A helical leucine stands out among the many charged side chains at this site on a bacterial zinc finger DksA/TraR C4-type domain-containing protein. The binder is a nanobody of 124 residues.

Target sequence: MDKKLTKTFIDSQKERLEKDLKKILQQIEDLKKDDPFSDPDHASDNAAVDTDVREQVGHDTIEAQIKDLNRKTNDIKAALGRIEKNKYGHCEKCGKVVPLARLKLIPEAQYCVACEAKLRQ

Starting nanobody: QVQLQESGGGLVQPGGSLRLSCAASGFLLSFTVMSWVRQAPEKGLEWVSTISYFEGDTYYKDSVKGRFTVSRDNAKNTLYLQMNSLKPEDAAQYYCARDDDLYWGGLSPIFLLRGQGTQVTVSS

Co-folded model of the target and the binder:
């Protein structure tokens, strides 16, 4: 039997989403500091091909991590918007209630498991 | 690019302990829902444990509650499963998996990405 989400639960999810957003934004900034391409020496030095390759691999790794975090940031902001519009907790594709266990694991979840799987590439 | 490598399996006596490791590369474990699953010979995949991202909750199959502990070390980007009081029925190939790619919520294991696994054998 599906249970209606309580105001208390939604309020706690909002606080968690806001806390998570701050953490993710901070991690993005920390990753930018660790990017080899942010080092002032990168633009002026091409003395060793092996060094450039290591810097390129390091940059590509950080760029992929930042891309994943930016996706989570966008999802969190959208979930906060759904809370404001009183639509939180329902799948935006099929309208069914997103299971409570899923919302506890992924507070920013936009879709139920079935719709999310169908949208995956 | 994205890879998971399980290790730490082996042969133990009943009542023994093992600590499994899952080294991740290409993504950050602290921002990912991760699960441990296992497969015994001629059986399907069985969910064992899930850990939510950040300081999130841990979830366990009833038969392992109190004996197994899932955790992660963000600095090493490594997931762990501490297994105590091992029983013959715990013998299986153990895998770690990213769970948030499928958003399954810990009720049914779904593999999108997993490593080759690590074998746990419990001698009777």
């Amino acid at each position: 039997m599906d249970k209606k989400l309580t105001k208390t639960f939604i309020d706690s999810q909002k606080e968690r989403l806001e806390k998570d957003l701050k953490k993710i934004l901070q991690q993005i900034e920390d990753l930018k500091k660790d990017d080899p391409f942010s080092d002032p020496d990168h633009a002026s030095d091409n003395a060793a091909v092996d060094t450039d390759v290591r810097e390129q691999v390091g940059h590509d790794t950080i760029e992929a991590q930042i891309k994943d975090l930016n996706r989570k940031t966008n999802d969190i902001k959208a979930a906060l918007g759904r809370i404001e519009k009183n639509k939180y907790g329902h799948c935006e594709k099929c309208g069914k209630v997103v299971p409570l266990a899923r919302l506890k694991l992924i507070p920013e979840a936009q879709y139920c498991v079935a719709c999310e799987a169908k949208l995956r590439q | 690019q994205v890879q998971l490598q399980e290790s730490g399996g082996g042969l133990v006596q009943p009542g023994g302990s093992l600590r499994l490791s899952c080294a991740a590369s290409g993504f950050l474990l602290s921002f990912t829902v991760m699960s441990w699953v296992r497969q015994a010979p001629e059986k399907g995949l069985e969910w064992v444990s899930t850990i939510s991202y950040f300081e999130g909750d841990t979830y366990y199959k009833d038969s392992v509650k109190g004996r197994f502990t899932v955790s992660r070390d963000n600095a090493k980007n490594t997931l762990y499963l501490q297994m105590n009081s091992l029983k013959p029925e715990d013998a299986a190939q153990y895998y770690c998996a990213r769970d948030d790619d499928l958003y399954w919520g810990g009720l049914s294991p779904i593999f999108l990405l997993r490593g080759q696994g690590t074998q746990v054998t419990v001698s009777s």

Every structure and every effect on binding here comes from computation, not experiment. Numbering runs sequentially along each chain, with no antibody scheme, which makes that leucine target L105. Each trial applies replacements to the template, the best nanobody so far, and is compared with it.

## Trial 1: L28T/Y103D

Does L28T/Y103D damage binding? It does; predicted binding suffers badly. In the template, binder L28 rests against target Q65 and binder Y103 against target R102. The variant has no reliable placement on the target. Both new side chains are smaller and more polar, so lost packing is plausible, but neither can be blamed individually. The template stays.

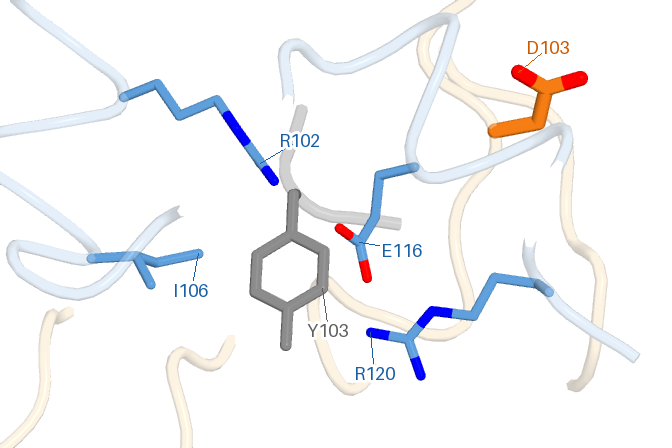
Y103D is overlaid on the template's pose, with the old side chain gray, the new one orange, and target R102, I106, E116 and R120 blue. Only one of the repeated predictions is pictured each time, with dashes for its possible hydrogen bonds; only those that persist from model to model count as bonds in the text.

## Trial 2: F111Y

Gain, loss or no change from F111Y? Essentially no change is predicted. Neither ring at this CDR3 position keeps a steady contact with the target, so the added hydroxyl apparently finds no partner. The template keeps F111.

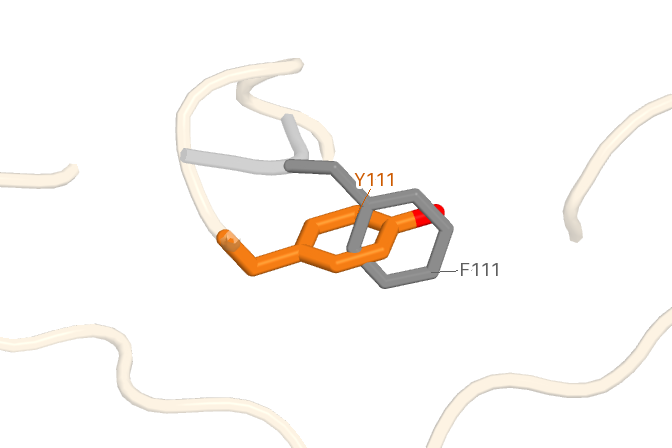
F111Y is shown with no target residue near enough to draw.

## Trial 3: F54Y/D100E

Would F54Y/D100E hurt how this binder sticks? Yes, it is predicted to hurt. Binder F54, in CDR2, lies against target D20, K23 and I24, while binder D100, in CDR3, forms a salt bridge with target K72. The replacements add only a hydroxyl and a methylene, yet no dependable pose emerges to show which causes trouble. Both are dropped.

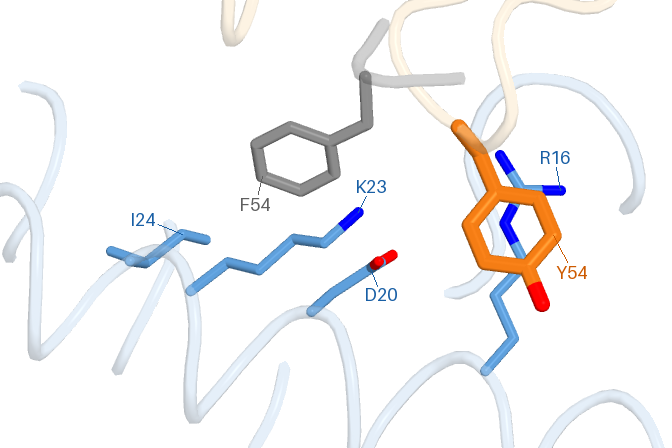
F54Y is overlaid on the template's pose beside target R16, D20, K23 and I24.

## Trial 4: Y103K

What does Y103K do to complex formation? It is predicted to leave it about the same. The binder's tyrosine leans on target R102, whereas lysine makes no lasting contact. That packing therefore seems dispensable, but with nothing gained the template keeps Y103.

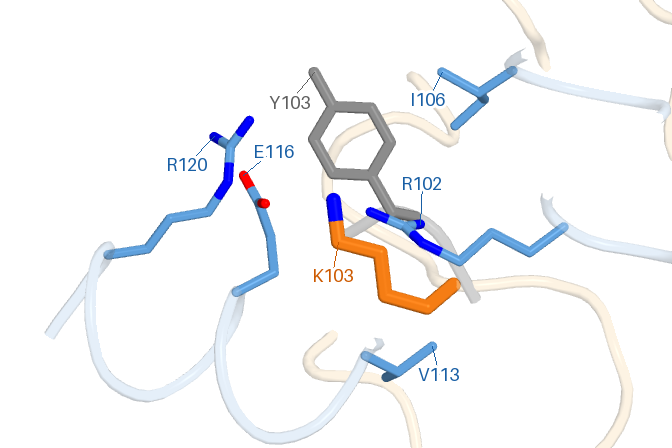
Y103K is shown near target R102, I106, V113, E116 and R120.

## Trial 5: F31D/W104G

Does F31D/W104G reduce binding? Yes, it sharply reduces predicted binding. Binder F31, in CDR1, nestles among target I24, Q27, L69 and K72, with a backbone hydrogen bond to K72. Binder W104, in CDR3, only grazes target R102. Without the two rings, the nanobody cannot be placed with confidence. The contacts cast more suspicion on F31D, though this pair cannot separate the effects. Neither is kept.

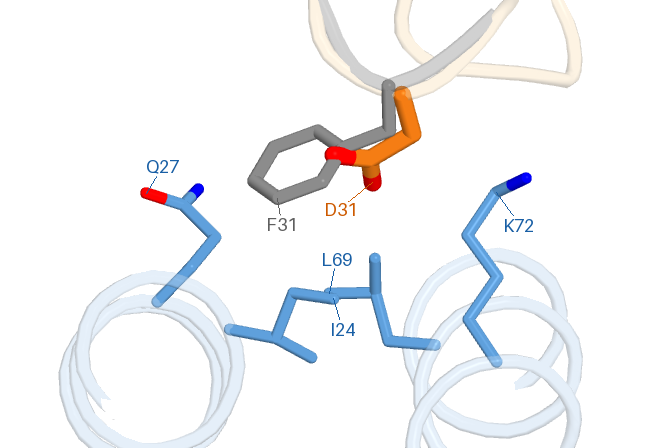
F31D is overlaid on the template's pose among target I24, Q27, L69 and K72.

## Trial 6: V33P

How would binding shift if the binder took on V33P? It would probably strengthen. Valine and proline both sit against target L105. Elsewhere, binder E55 loses its salt bridge to target K19 and binder Y59 leaves target L105, so the contacts do not explain the gain. Proline may hold CDR1 in a suitable shape by restricting its backbone. V33P joins the template.

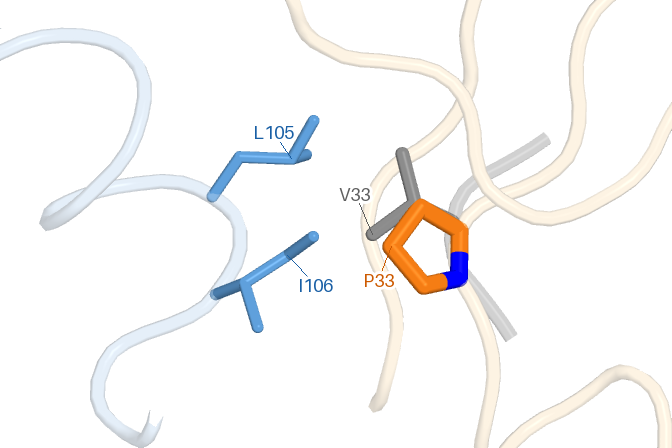
V33P is shown beside target L105 and I106.

## Trial 7: L102G/P109L

Is L102G/P109L damaging to binding? It is; modelled binding suffers. Binder L102 brushes target A101, R102 and L105, and binder P109 rests on target A117. Neither new residue holds a contact. Adding a glycine and removing a proline could also loosen CDR3, but the share of each is unknown. The template is unchanged.

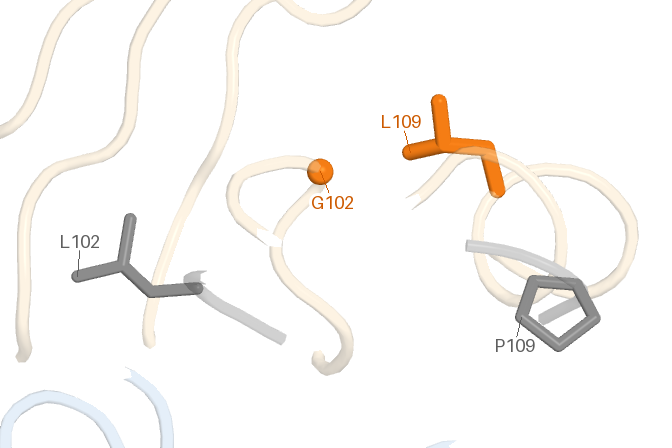
L102G/P109L is shown with the template overlaid on the new pose and no target residue near enough to draw.

## Trial 8: F31D

Gain, loss or no change from F31D alone? A large predicted loss. The template's ring contacts target I24, Q27, L69 and K72, while the aspartate variant finds no convincing pose. F31D is thus enough to do harm without W104G. A short, charged side chain probably cannot cover the nonpolar surface of target I24 and L69, even with a lysine nearby. F31 stays.

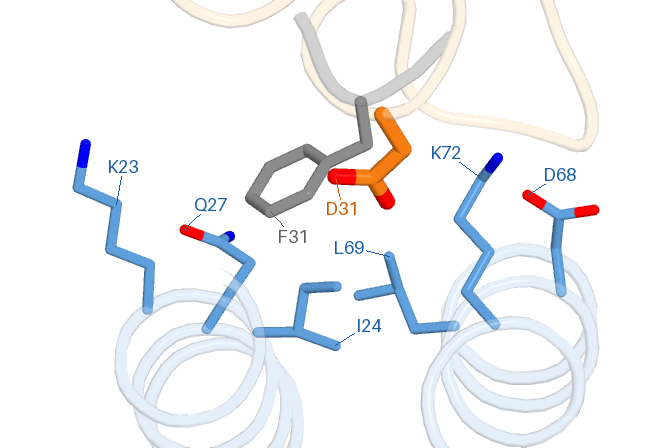
F31D is overlaid on the template's pose among target K23, I24, Q27, D68, L69 and K72.

## Trial 9: F27T/L102Y

Would F27T/L102Y hurt the binder's grip? No, no real effect is expected. In CDR1, the faint contact of F27 with target Q65 and D68 gives way to a hydrogen bond from threonine to D68. In CDR3, tyrosine loses the light touch of L102 on target A101, R102 and L105. The changes may offset each other, or both may matter little. Neither is carried forward.

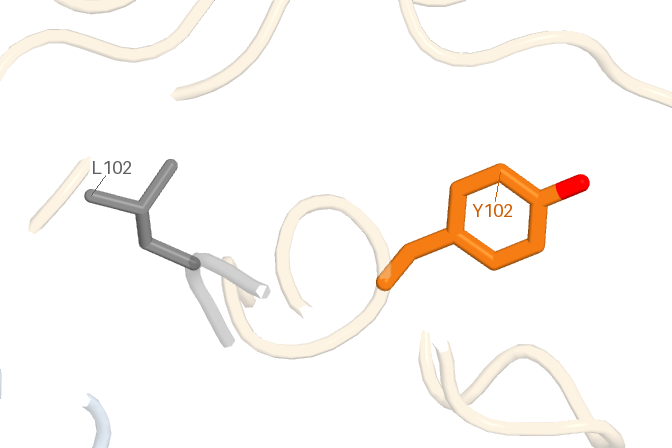
L102Y is shown with the template overlaid on the new pose and no target residue in drawing range.

## Trial 10: P33K

What does P33K mean for complex formation? It is predicted to be strongly disfavoured. Binder P33 sits against target L105, and with lysine there the complex has no trustworthy arrangement. Since valine and proline both fit, this spot appears to suit a compact nonpolar side chain far better than a long, charged one. The template keeps P33.

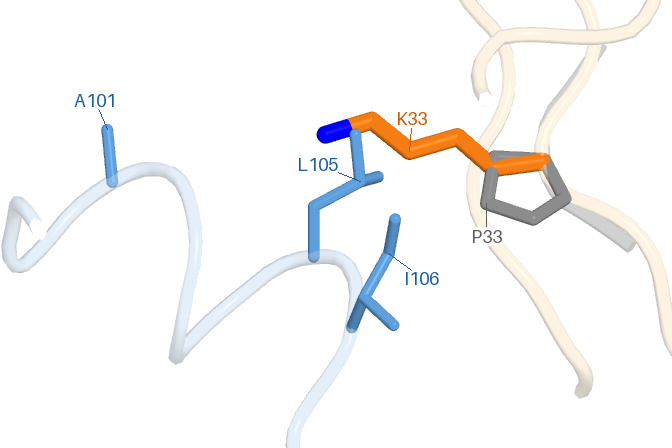
P33K is overlaid on the template's pose near target A101, L105 and I106.

## Trial 11: D100W/F111Y

Does D100W/F111Y reduce binding? No, it increases predicted binding. In this template, binder D100 only skims target L105 and I106, and tryptophan likewise just grazes L105. Binder Y111 now lies against target R120, where phenylalanine has no steady contact, while binder F54 loses target I24.

A tyrosine ring pairs well with arginine's flat, charged end. Yet F111Y alone is neutral on the starting design, so the gain may depend on W100 or the changed template. Both replacements are carried forward and share the credit.

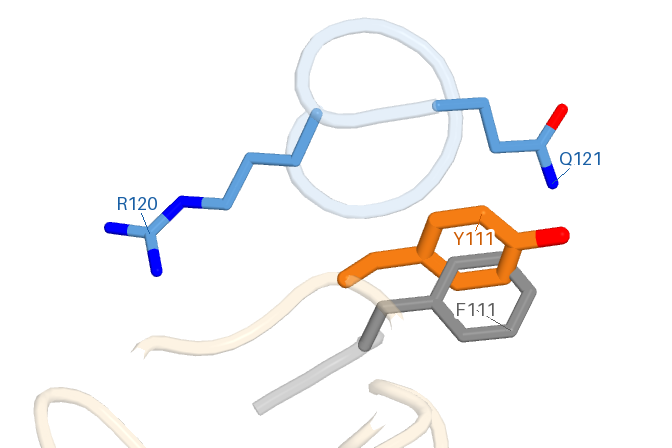
F111Y is shown beside target R120 and Q121.

## Trial 12: G26L

How would binding shift with G26L? It is expected to strengthen. Binder G26, at the start of CDR1, scarcely reaches target A64, Q65 and D68. Leucine settles on A64, and binder S25, in the framework, gains a backbone hydrogen bond to target Q65. The small alanine plausibly leaves room on the helix for a larger nonpolar partner. G26L enters the template.

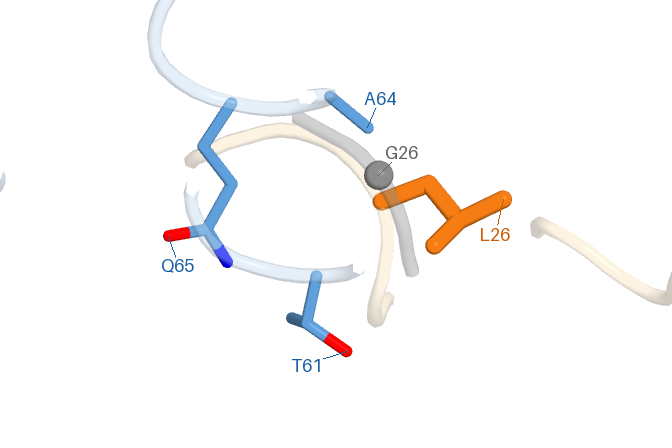
G26L is shown with target T61, A64 and Q65.

## Trial 13: S52T/D99W

Does S52T/D99W damage binding? It doesn't; computed binding is stable. Before and after, binder position 52 in CDR2 only brushes target L105, and position 99 in CDR3 only brushes target R120. Binder Y53 trades its hydrogen bond to target E108 for one to R16 and packing against D20, while binder F31 loses its backbone bond to target K72. These exchanges seem to balance, and the template stays.

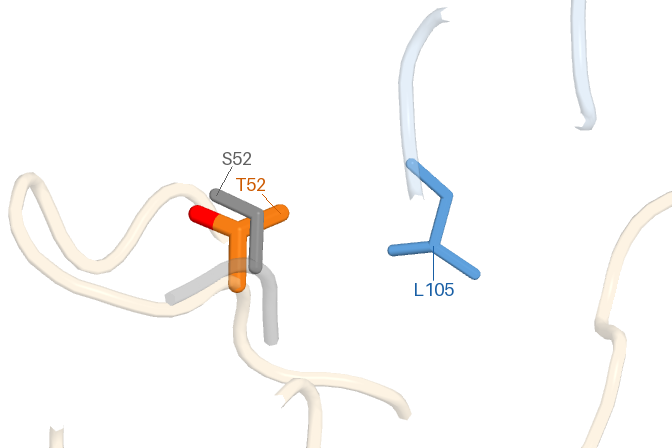
S52T is shown beside target L105.

## Trial 14: D99S

Gain, loss or no change from D99S? No appreciable change is predicted. The binder's aspartate lightly touches target R120, and serine lightly touches target L105 and I106. The salt bridge from binder D101 to target R102 disappears, as does the packing of binder Y111 on target R120, suggesting that neither is essential. The template keeps D99.

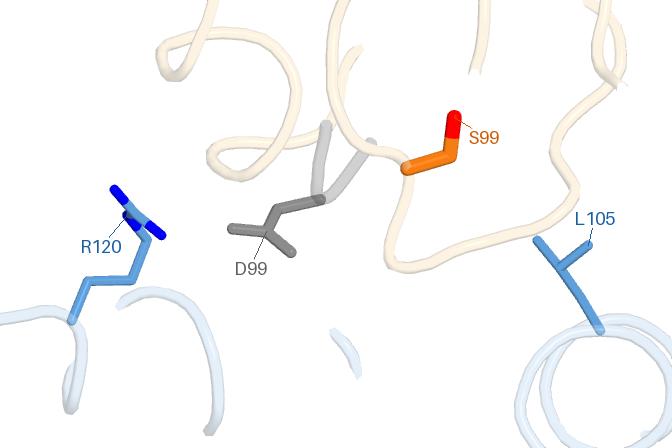
D99S is shown near target L105 and R120.

## Trial 15: R98V

Would R98V hurt how this binder sticks? Yes, it is predicted to hurt a great deal. Binder R98, at the base of CDR3, forms a salt bridge with target D68 despite the nearby positive charge of target R71. Valine makes no steady contact, the nanobody shifts, and binder Y111 leaves target R120. The long, charged arginine probably helps fix the binder's orientation. R98 stays.

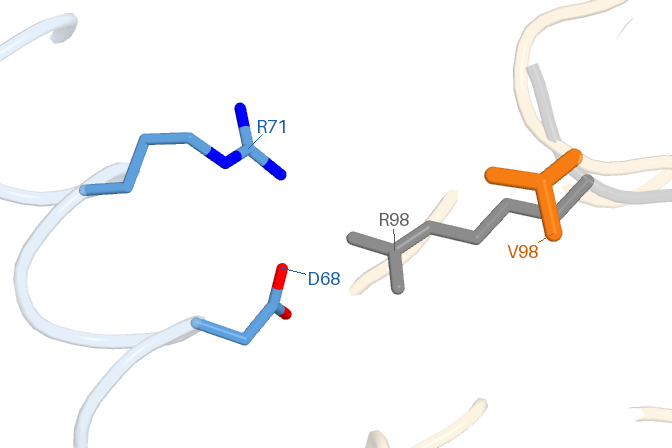
R98V is shown with target D68 and R71.

## Trial 16: Y103W

What is the outcome of Y103W for complex formation? It is predicted to be largely unaffected. In this template, binder Y103 rests on target P99, and the larger tryptophan covers target A101 as well. The extra contact brings no clear benefit, consistent with the tolerance for lysine here in trial 4. The replacement is not kept.

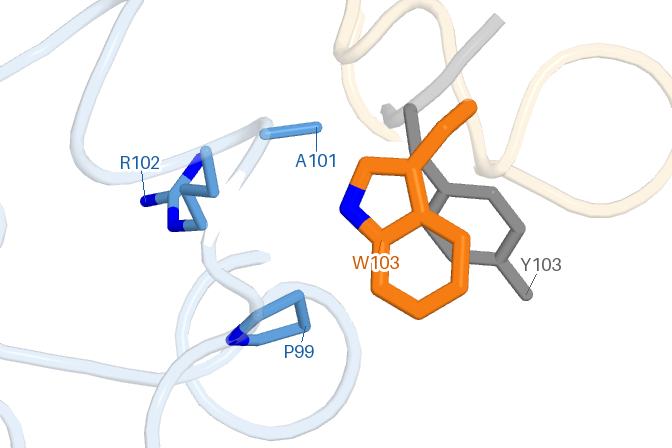
Y103W is shown beside target P99, A101 and R102.

## Trial 17: I110L

Does I110L reduce binding? No, predicted binding holds. Binder I110, in CDR3, lies against target A117, while the differently branched leucine keeps no steady contact. Binder D99 gains packing against target R120, which may compensate. The template keeps I110.

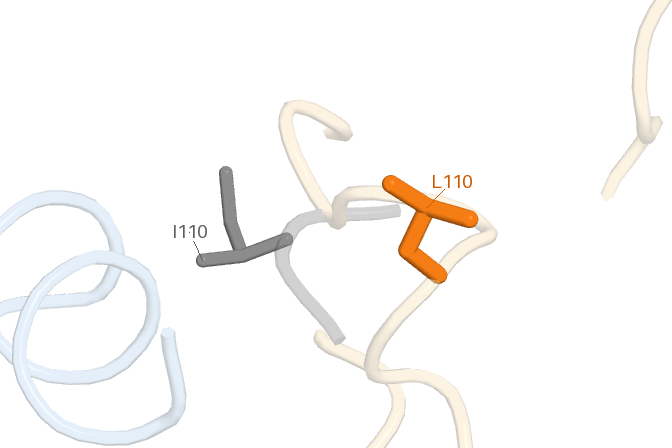
I110L is shown with the template overlaid on the new pose and no target residue near enough to draw.

## What this target wants

The best design carries G26L/V33P/D100W/F111Y. Its predicted binding is far better than that of the start, although its modelled interface is only moderately certain.

Final nanobody: QVQLQESGGGLVQPGGSLRLSCAASLFLLSFTPMSWVRQAPEKGLEWVSTISYFEGDTYYKDSVKGRFTVSRDNAKNTLYLQMNSLKPEDAAQYYCARDWDLYWGGLSPIYLLRGQGTQVTVSS

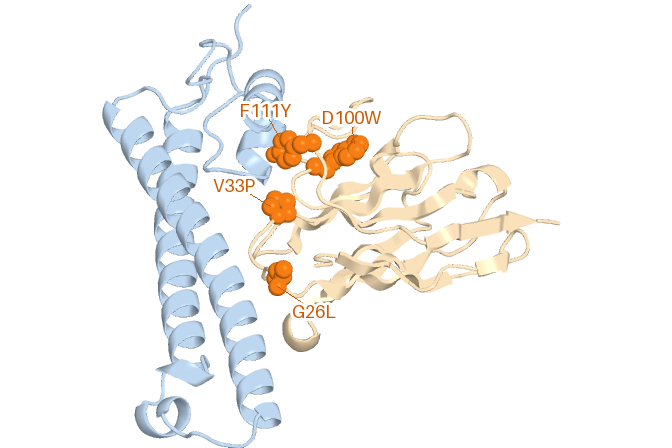
The whole final complex shows the target in pale blue and the binder in pale orange, with side chains that differ from the start as orange spheres.

The predictions favour three anchors on the binder: aromatic F31 against target I24, Q27 and L69; a compact nonpolar residue at 33, with proline the best tried, against target L105; and positively charged R98 paired with target D68. They also favour leucine at binder position 26 over target A64, and the aromatic W100 and Y111 taken together. Binder positions 99, 103 and 110 each tolerate at least one replacement without a predicted gain.

The predictions most clearly disfavour aspartate at binder position 31, lysine at 33 and valine at 98. They also argue against L28T/Y103D, F54Y/D100E and L102G/P109L, though only as pairs. Overall, they favour a binder that covers the target's nonpolar helical patches with well-fitting, uncharged side chains and keeps a positive charge opposite target D68.